The target was the DNA polymerase sliding clamp from Thermoprotei, or possibly one domain of it.

Target sequence: MTVKCEAYLVEEALQSIKNALLKYLQASCKRVLAMVRLTGQRRVRIDFYGLYNYYEGTESFPRFIDAYSYAVQCTSLDTVSQVLGGVVSEGGESGYQLVLSIERFEDVCREVSIQSEEQS

Starting nanobody, numbered sequentially along its chain: QVQLVESGGGLVQAGGSLRLSCAASGRTFSVNGVGWFRQAPGKEREIVGAINLLLDKTYYADSVRGRVTISRDYAQNTVYLQMNSLKPEDTAVYYCAAGRRADGDALLSPKNYDYWGQGTQVTVSS

Here is the predicted structure of the unmutated complex.
């Protein structure tokens, strides 16, 4: 099956899934960092179900999985992983999860927490 | 390990425009900020502008404000510097740099960047 890949749709798909991750982090960072520090975990795993709740649909991509699937097909899993800042792997309840190092997670959380205060 | 390659430099007459590109490859998932710097002969390297890649927030030096725009392409892993209304004073070697920190203070300081391109020459004739 061949999907017609348009550059502007690829950028829209990648931006929309990244935005969902950032919104998830805005809501979850303090809680998750506290748990990671308490348990000593070196990796943070985010089930895609968590991202779905923060996804703002677009006309082209009404659901997170629509944008994700288009982005992977039109670029690569490596490209999508780089945009999200982690590794996408199979697992979890949704069948997909994003795995980030604790260092990356801390970096993103720092920036998101600063910007959310400035924007509200 | 991140590799950066600048392109798009060249000779242009005053008042003209150029778009510089900074293409990144390698382990780029840890790169959170990209800065554009320039160095004219006999001068210190100076900031032109930078982008926080997490939030797509841009910063510009006063000397170029209103004349340059930084943007990025997610799929190409590339950051652009669009320069308009070029002046002879803009003649320099332009470098892109990438680093882990993305806060405003870090983005403006060359010491906070871990990876540097080899530069592209921009020459603006009068």
């Amino acid at each position: 099956m061949t999907v017609k890949c348009e550059a502007y749709l690829v950028e829209e798909a990648l931006q929309s899934i990244k935005n969902a991750l950032l919104k998830y982090l805005q809501a979850s960072c303090k809680r998750v960092l506290a748990m990671v520090r308490l348990t000593g975990q070196r990796r943070v795993r985010i089930d895609f179900y968590g991202l779905y709740n923060y996804y703002e649909g677009t006309e082209s991509f009404p659901r997170f999985i629509d944008a994700y699937s288009y982005a992977v097909q039109c670029t690569s899993l490596d490209t999508v992983s780089q945009v999200l800042g982690g590794v996408v792997s199979e697992g979890g309840e949704s069948g997909y999860q994003l795995v980030l190092s604790i260092e990356r997670f801390e970096d993103v959380c720092r920036e998101v927490s600063i910007q959310s205060e400035e924007q509200s | 390990q991140v590799q950066l390659v600048e392109s798009g430099g060249g000779l242009v007459q005053a008042g003209g425009s150029l778009r510089l590109s900074c293409a990144a490859s390698g382990r780029t998932f840890s790169v959170n900020g990209v800065g554009w710097f320039r160095q004219a002969p006999g001068k210190e390297r100076e900031i032109v502008g930078a982008i926080n890649l997490l939030l797509d927030k841009t910063y510009y030096a006063d000397s170029v404000r209103g004349r340059v725009t930084i943007s990025r392409d997610y799929a190409q892993n590339t950051v652009y510097l669009q320069m308009n209304s070029l002046k002879p004073e803009d003649t320099a070697v332009y470098y892109c740099a990438a680093g882990r920190r993305a806060d405003g203070d870090a983005l403006l300081s060359p010491k906070n960047y871990d990876y540097w391109g080899q530069g592209t020459q921009v020459t603006v004739s009068s």

Every structure and binding outcome that follows was computed rather than measured.

## Design 1: L55I

Where L55I was made, the binder's predicted affinity climbed. Leucine at this CDR2 position had rested against the target's Q115, while isoleucine also reached the target's E111 and V112. Isoleucine branches closer to the backbone, and that shape probably fitted this patch of helix better. This design became the baseline.

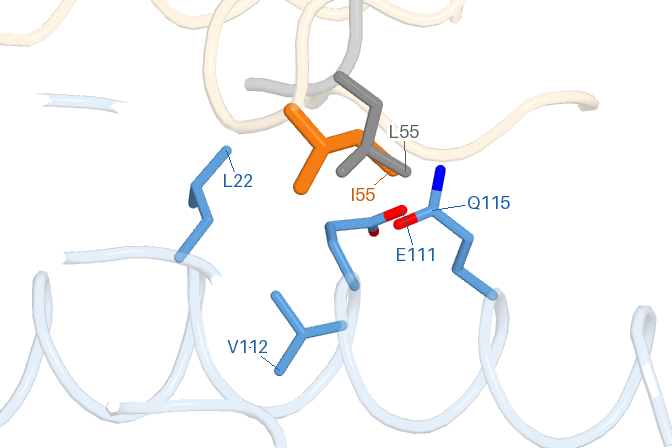
L55I beside the target's L22, E111, V112 and Q115, with the old side chain gray, the new one orange and target residues blue. Throughout, dashed lines are the polar contacts of just the one model drawn; only those that persist from model to model count as bonds in the text.

## Design 2: D103R + G104S

Provided D103R + G104S was present, the modelled hold on the target tightened. In CDR3, the aspartate had grazed the target's E111, a like charge, and the arginine brushed both E111 and R110. Serine added a hydrogen bond to E111 where glycine had made no lasting contact. Removing a repulsion and adding a bond could each have helped, so we carried the pair forward without crediting either alone.

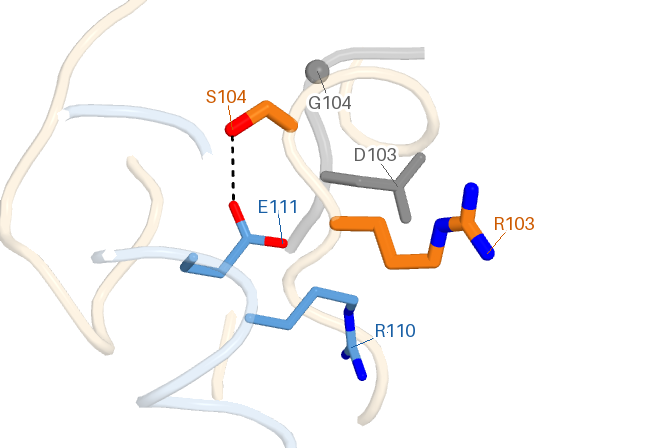
D103R + G104S with the target's R110 and E111.

## Design 3: K57S

The K57S variant seemed, by prediction, to bind about as strongly as the baseline. The CDR2 lysine had formed a salt bridge with the target's E118, whereas serine only skimmed the target's Q115. That bridge apparently contributed little, as often happens when water competes for the charges. K57 stayed.

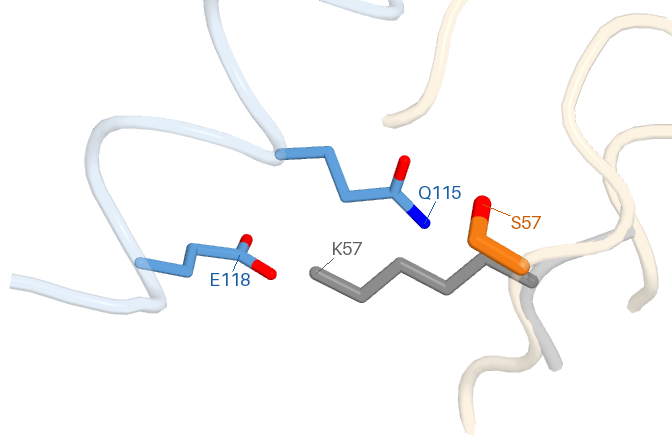
K57S with the target's Q115 and E118.

## Design 4: L53D

With L53D, computed affinity slipped. Both residues hydrogen-bonded to the target's K18 through the CDR2 backbone, and the aspartate side chain gained no salt bridge. The binder's R101 even picked up one with the target's D107, so the contacts did not explain the decline. We kept L53.

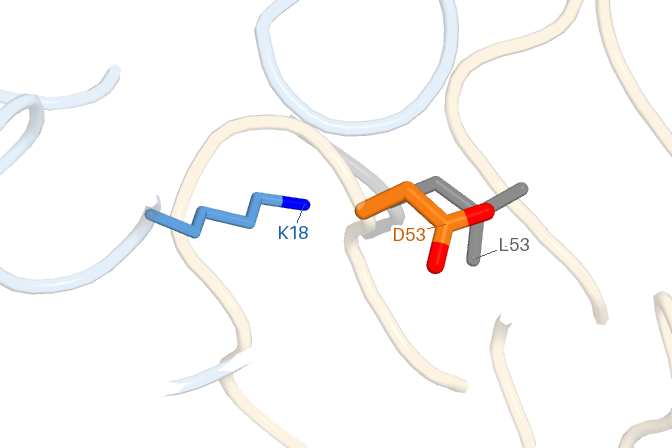
L53D with the target's K18.

## Design 5: T28N

Once T28N was present, the predicted grip tightened. Yet this CDR1 position gave up a hydrogen bond to the target's Q82, which asparagine merely grazed. Elsewhere, the binder's N52 packed against the target's E111, and its R101 formed a salt bridge with the target's D107. The benefit may therefore have been indirect, through how the loops settled. This became the baseline.

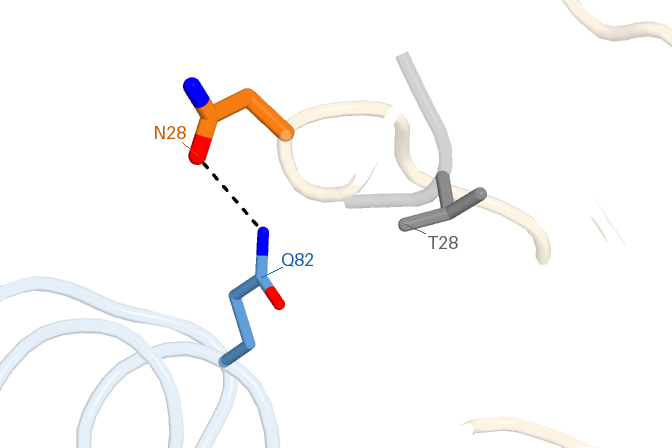
T28N with the target's Q82, the old binder overlaid on the new pose.

## Design 6: I55L

It seemed from the calculation that the I55L variant bound less strongly than the baseline. Isoleucine had lain against the target's E111 and Q115, but leucine kept only E111, and the binder's N52 lost its hold on that glutamate. Despite some new contacts elsewhere, this reversal supported the idea that side-chain shape mattered here. I55 remained.

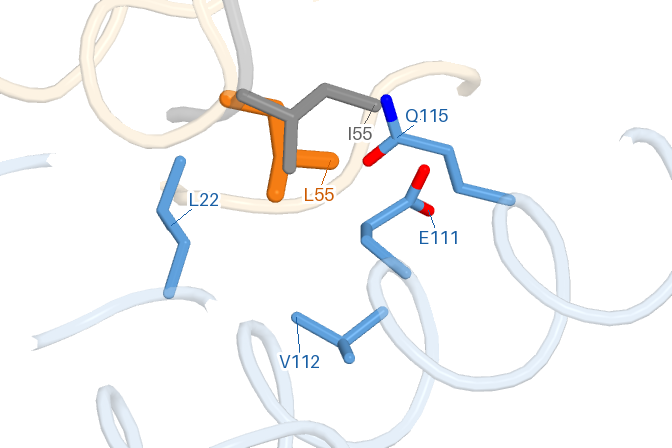
I55L with the target's L22, E111, V112 and Q115.

## Design 7: N28Y

Where N28Y was made, predicted affinity was preserved. Tyrosine, like asparagine, made only glancing contact with the target's Q82. The large ring found nothing substantial to pack against, suggesting that this position had room to spare but little to offer directly. We stayed with N28.

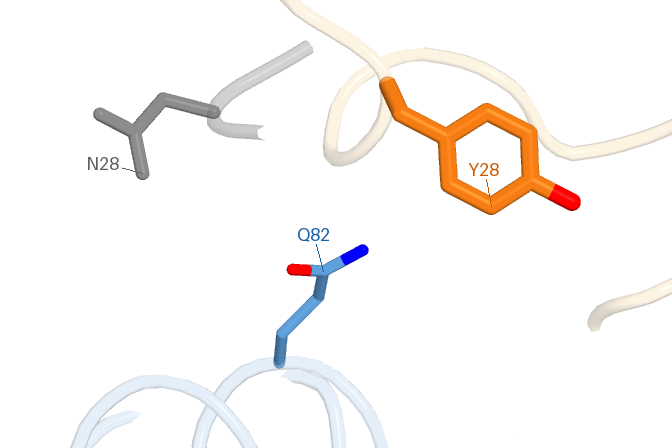
N28Y with the target's Q82, the old binder superimposed on the new pose.

## Design 8: L53F

With L53F in place, the modelled hold loosened. The backbone bond to the target's K18 survived, although the neighboring binder residue N52 stopped packing on the target's E111. Since both an acid and an aromatic ring had fared worse, leucine may have helped shape CDR2, though the contacts could not establish that. L53 stayed.

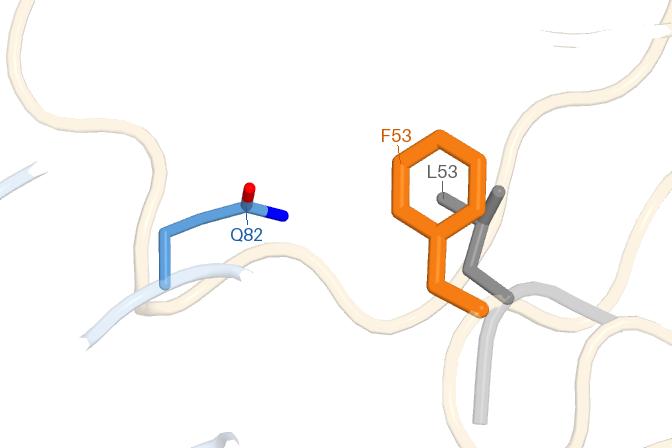
L53F with the target's Q82.

## Design 9: N32P

The N32P variant appeared in the model to bind about as well as the baseline. The CDR1 asparagine had hydrogen-bonded to the target's D107, while proline, which has no donor, made no lasting contact. The binder's S30 gained hydrogen bonds to the target's Q82 and R104, perhaps compensating. The baseline kept N32.

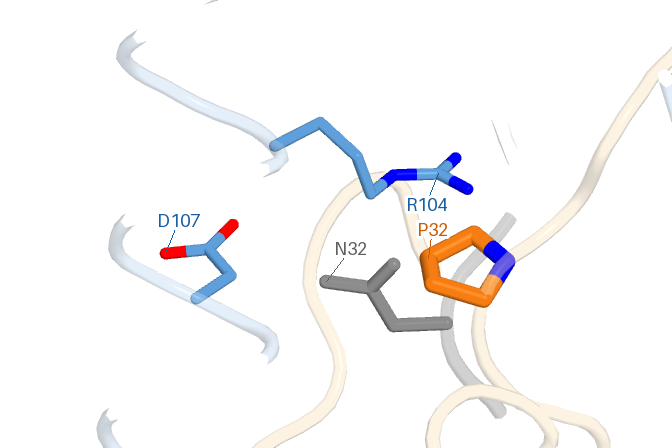
N32P with the target's R104 and D107.

## Design 10: D56G

Where D56G was made, predicted affinity fell sharply. The CDR2 aspartate had formed a salt bridge with the target's K18, and glycine offered nothing in its place. The binder's L53 also lost its backbone bond to that lysine. Removing the charge while making the loop more flexible probably undid an important anchor. We retained D56.

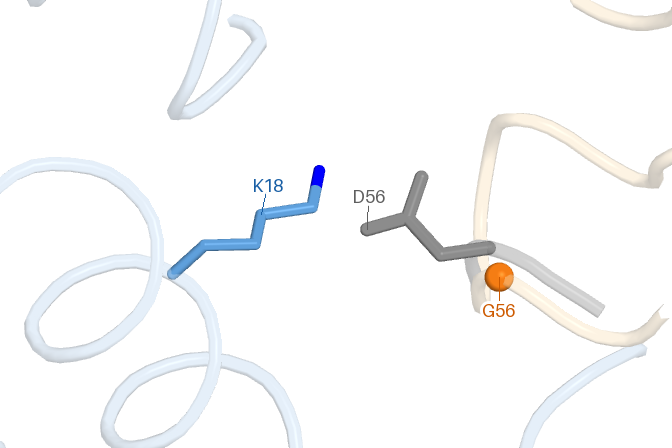
D56G with the target's K18.

## Design 11: R103A

When R103A was present, the computed hold weakened. The arginine had packed against the target's R110 despite their like charges, whereas alanine only brushed the target's E111. The salt bridge from the binder's R101 to the target's D107 vanished too. Arginines can stack against each other, and this long side chain may have steadied CDR3. R103 stayed.

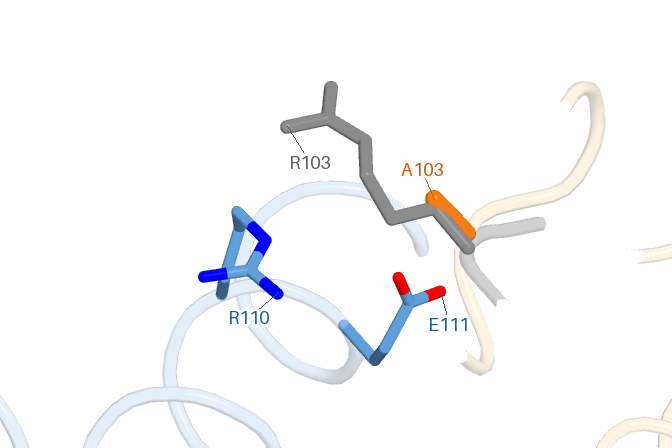
R103A with the target's R110 and E111.

## Design 12: R101Y

The R101Y variant looked, by prediction, like a weaker binder than the baseline. Tyrosine could not replace the arginine's salt bridge to the target's D107 and found no stable partner. The binder's S104 also let go of the target's E111, which suggested that the bridge helped position the rest of CDR3. We kept R101.

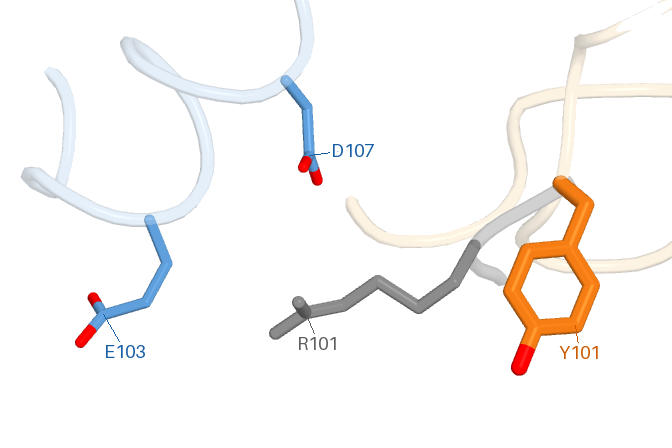
R101Y with the target's E103 and D107.

## Design 13: N52V

With N52V, modelled affinity dropped. The CDR2 asparagine had both packed against and hydrogen-bonded to the target's E111. Valine did neither, and the binder's L54 came away from the target's R104 and D107. A carboxylate pairs well with hydrogen-bond donors, so a nonpolar side chain was probably a poor match. N52 remained.

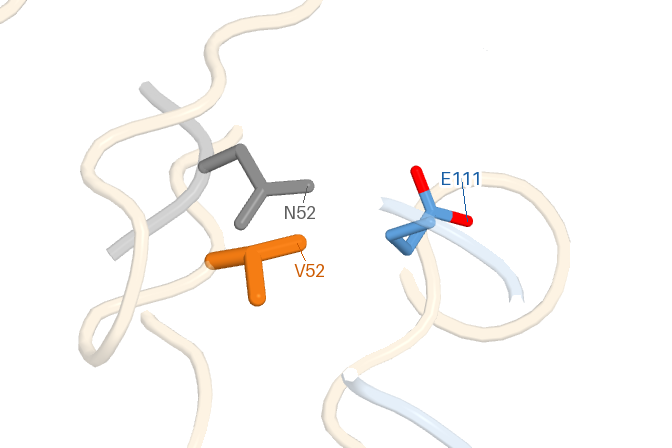
N52V with the target's E111.

## Design 14: R101S + R103T

Provided R101S + R103T was present, the predicted hold loosened. Serine lost the salt bridge to the target's D107, and threonine traded packing on the target's R110 for a faint touch on E111. The binder's S104 lost its bonding to E111 as well. Both side chains probably lacked the reach, though their effects could not be separated. The baseline kept its arginines.

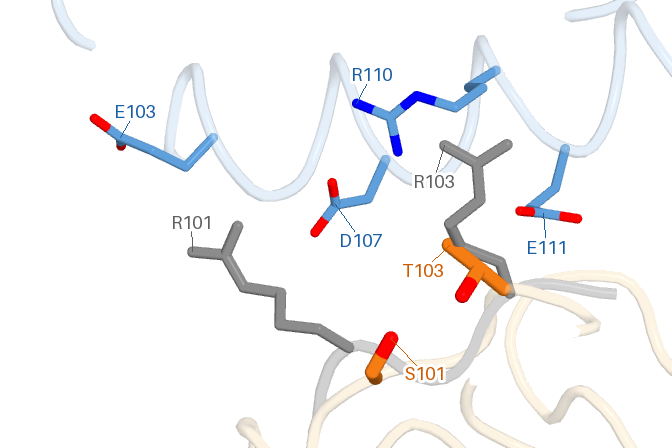
R101S + R103T with the target's E103, D107, R110 and E111.

## Design 15: L108F

It seemed that the L108F variant bound more strongly than the baseline, according to the prediction. Neither side chain at this CDR3 position made lasting contact with the target, and the other contacts were unchanged. The ring might have supported the loop from within the nanobody, but that was only a guess. This became the baseline.

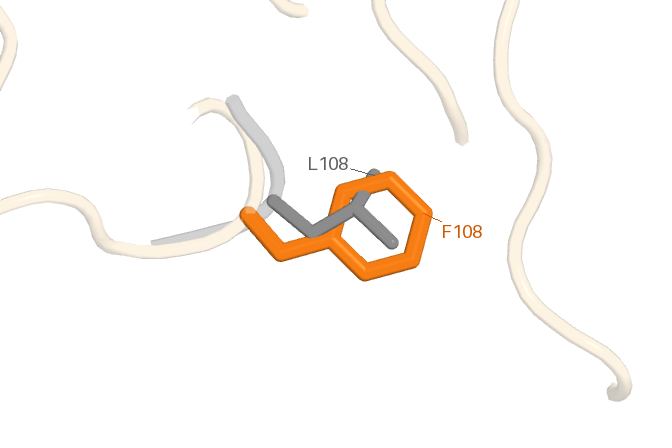
L108F, with no target residue near enough to be drawn.

## Design 16: R101N

Where R101N was made, computed affinity declined. Asparagine lost the arginine's packing and salt bridge with the target's D107. The binder's R103 also left the target's R110, and its S104 lost a backbone bond to the target's E111. As with tyrosine and serine, polarity apparently could not stand in for a long, positive side chain. R101 stayed.

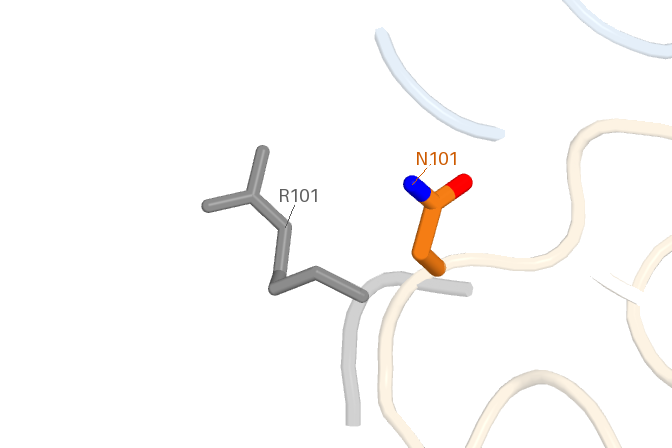
R101N, with the old binder overlaid on the new pose and no target residue close enough to show.

## Design 17: S104H

With S104H present, the predicted hold loosened dramatically. Serine had hydrogen-bonded to the target's E111 through its side chain and backbone, while histidine kept no stable contact. The binder's N32 and R101 also lost their bonds to the target's D107. The ring was probably too bulky for this spot and displaced the loop. We kept S104.

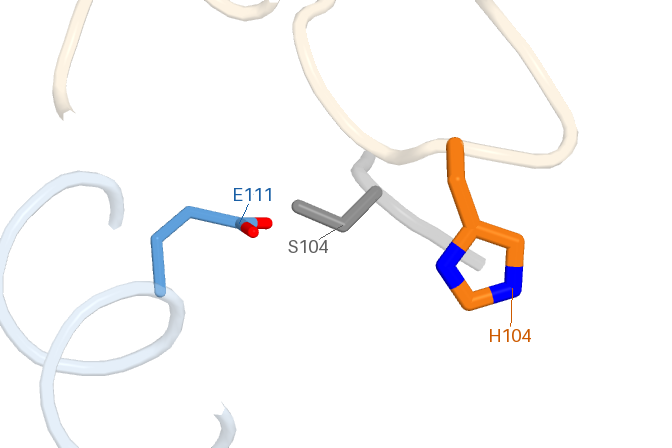
S104H with the target's E111.

## What the predictions favored

The best design overall was design 15, carrying T28N + L55I + D103R + G104S + L108F. It was predicted to bind far more strongly than the starting nanobody, with a confidently modelled interface.

Final sequence: QVQLVESGGGLVQAGGSLRLSCAASGRNFSVNGVGWFRQAPGKEREIVGAINLLIDKTYYADSVRGRVTISRDYAQNTVYLQMNSLKPEDTAVYYCAAGRRARSDALFSPKNYDYWGQGTQVTVSS

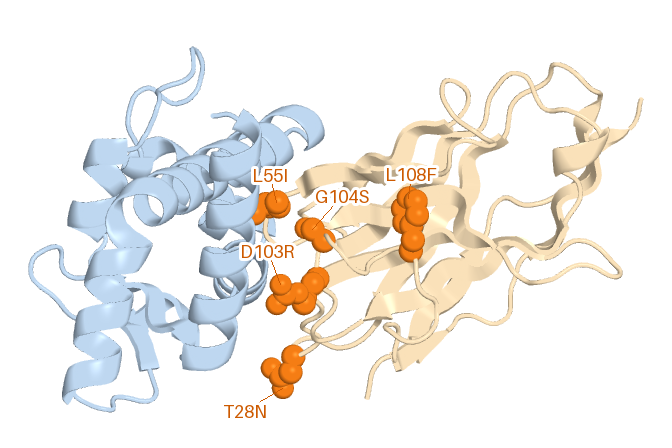
The final complex, with the target pale blue, the binder pale orange and side chains that differ from the start as orange spheres.

So what did this target want? The predictions favored an acid at binder position 56 to meet the target's K18, and an arginine at 101 to reach the target's D107. Around the target's E111, they favored compact hydrogen-bond donors, the binder's N52 and S104, with I55 packed alongside and a long R103 lying against the target's R110.

The binder's L54 covered the target's R104, D107 and V108, while its framework Y74 lay across the target's E11, L14, Q15, K18 and V83. Neither was varied, so their importance remained an inference. The predictions also preferred L53, N28 and F108 in the binder, for reasons the contacts left unclear, and tolerated Y28, P32 and S57.

The changes to avoid, by these predictions, were above all glycine at binder position 56 and a bulky ring at 104. After those came a nonpolar residue at 52, aspartate or phenylalanine at 53, leucine at 55, and uncharged replacements for the arginines at 101 and 103.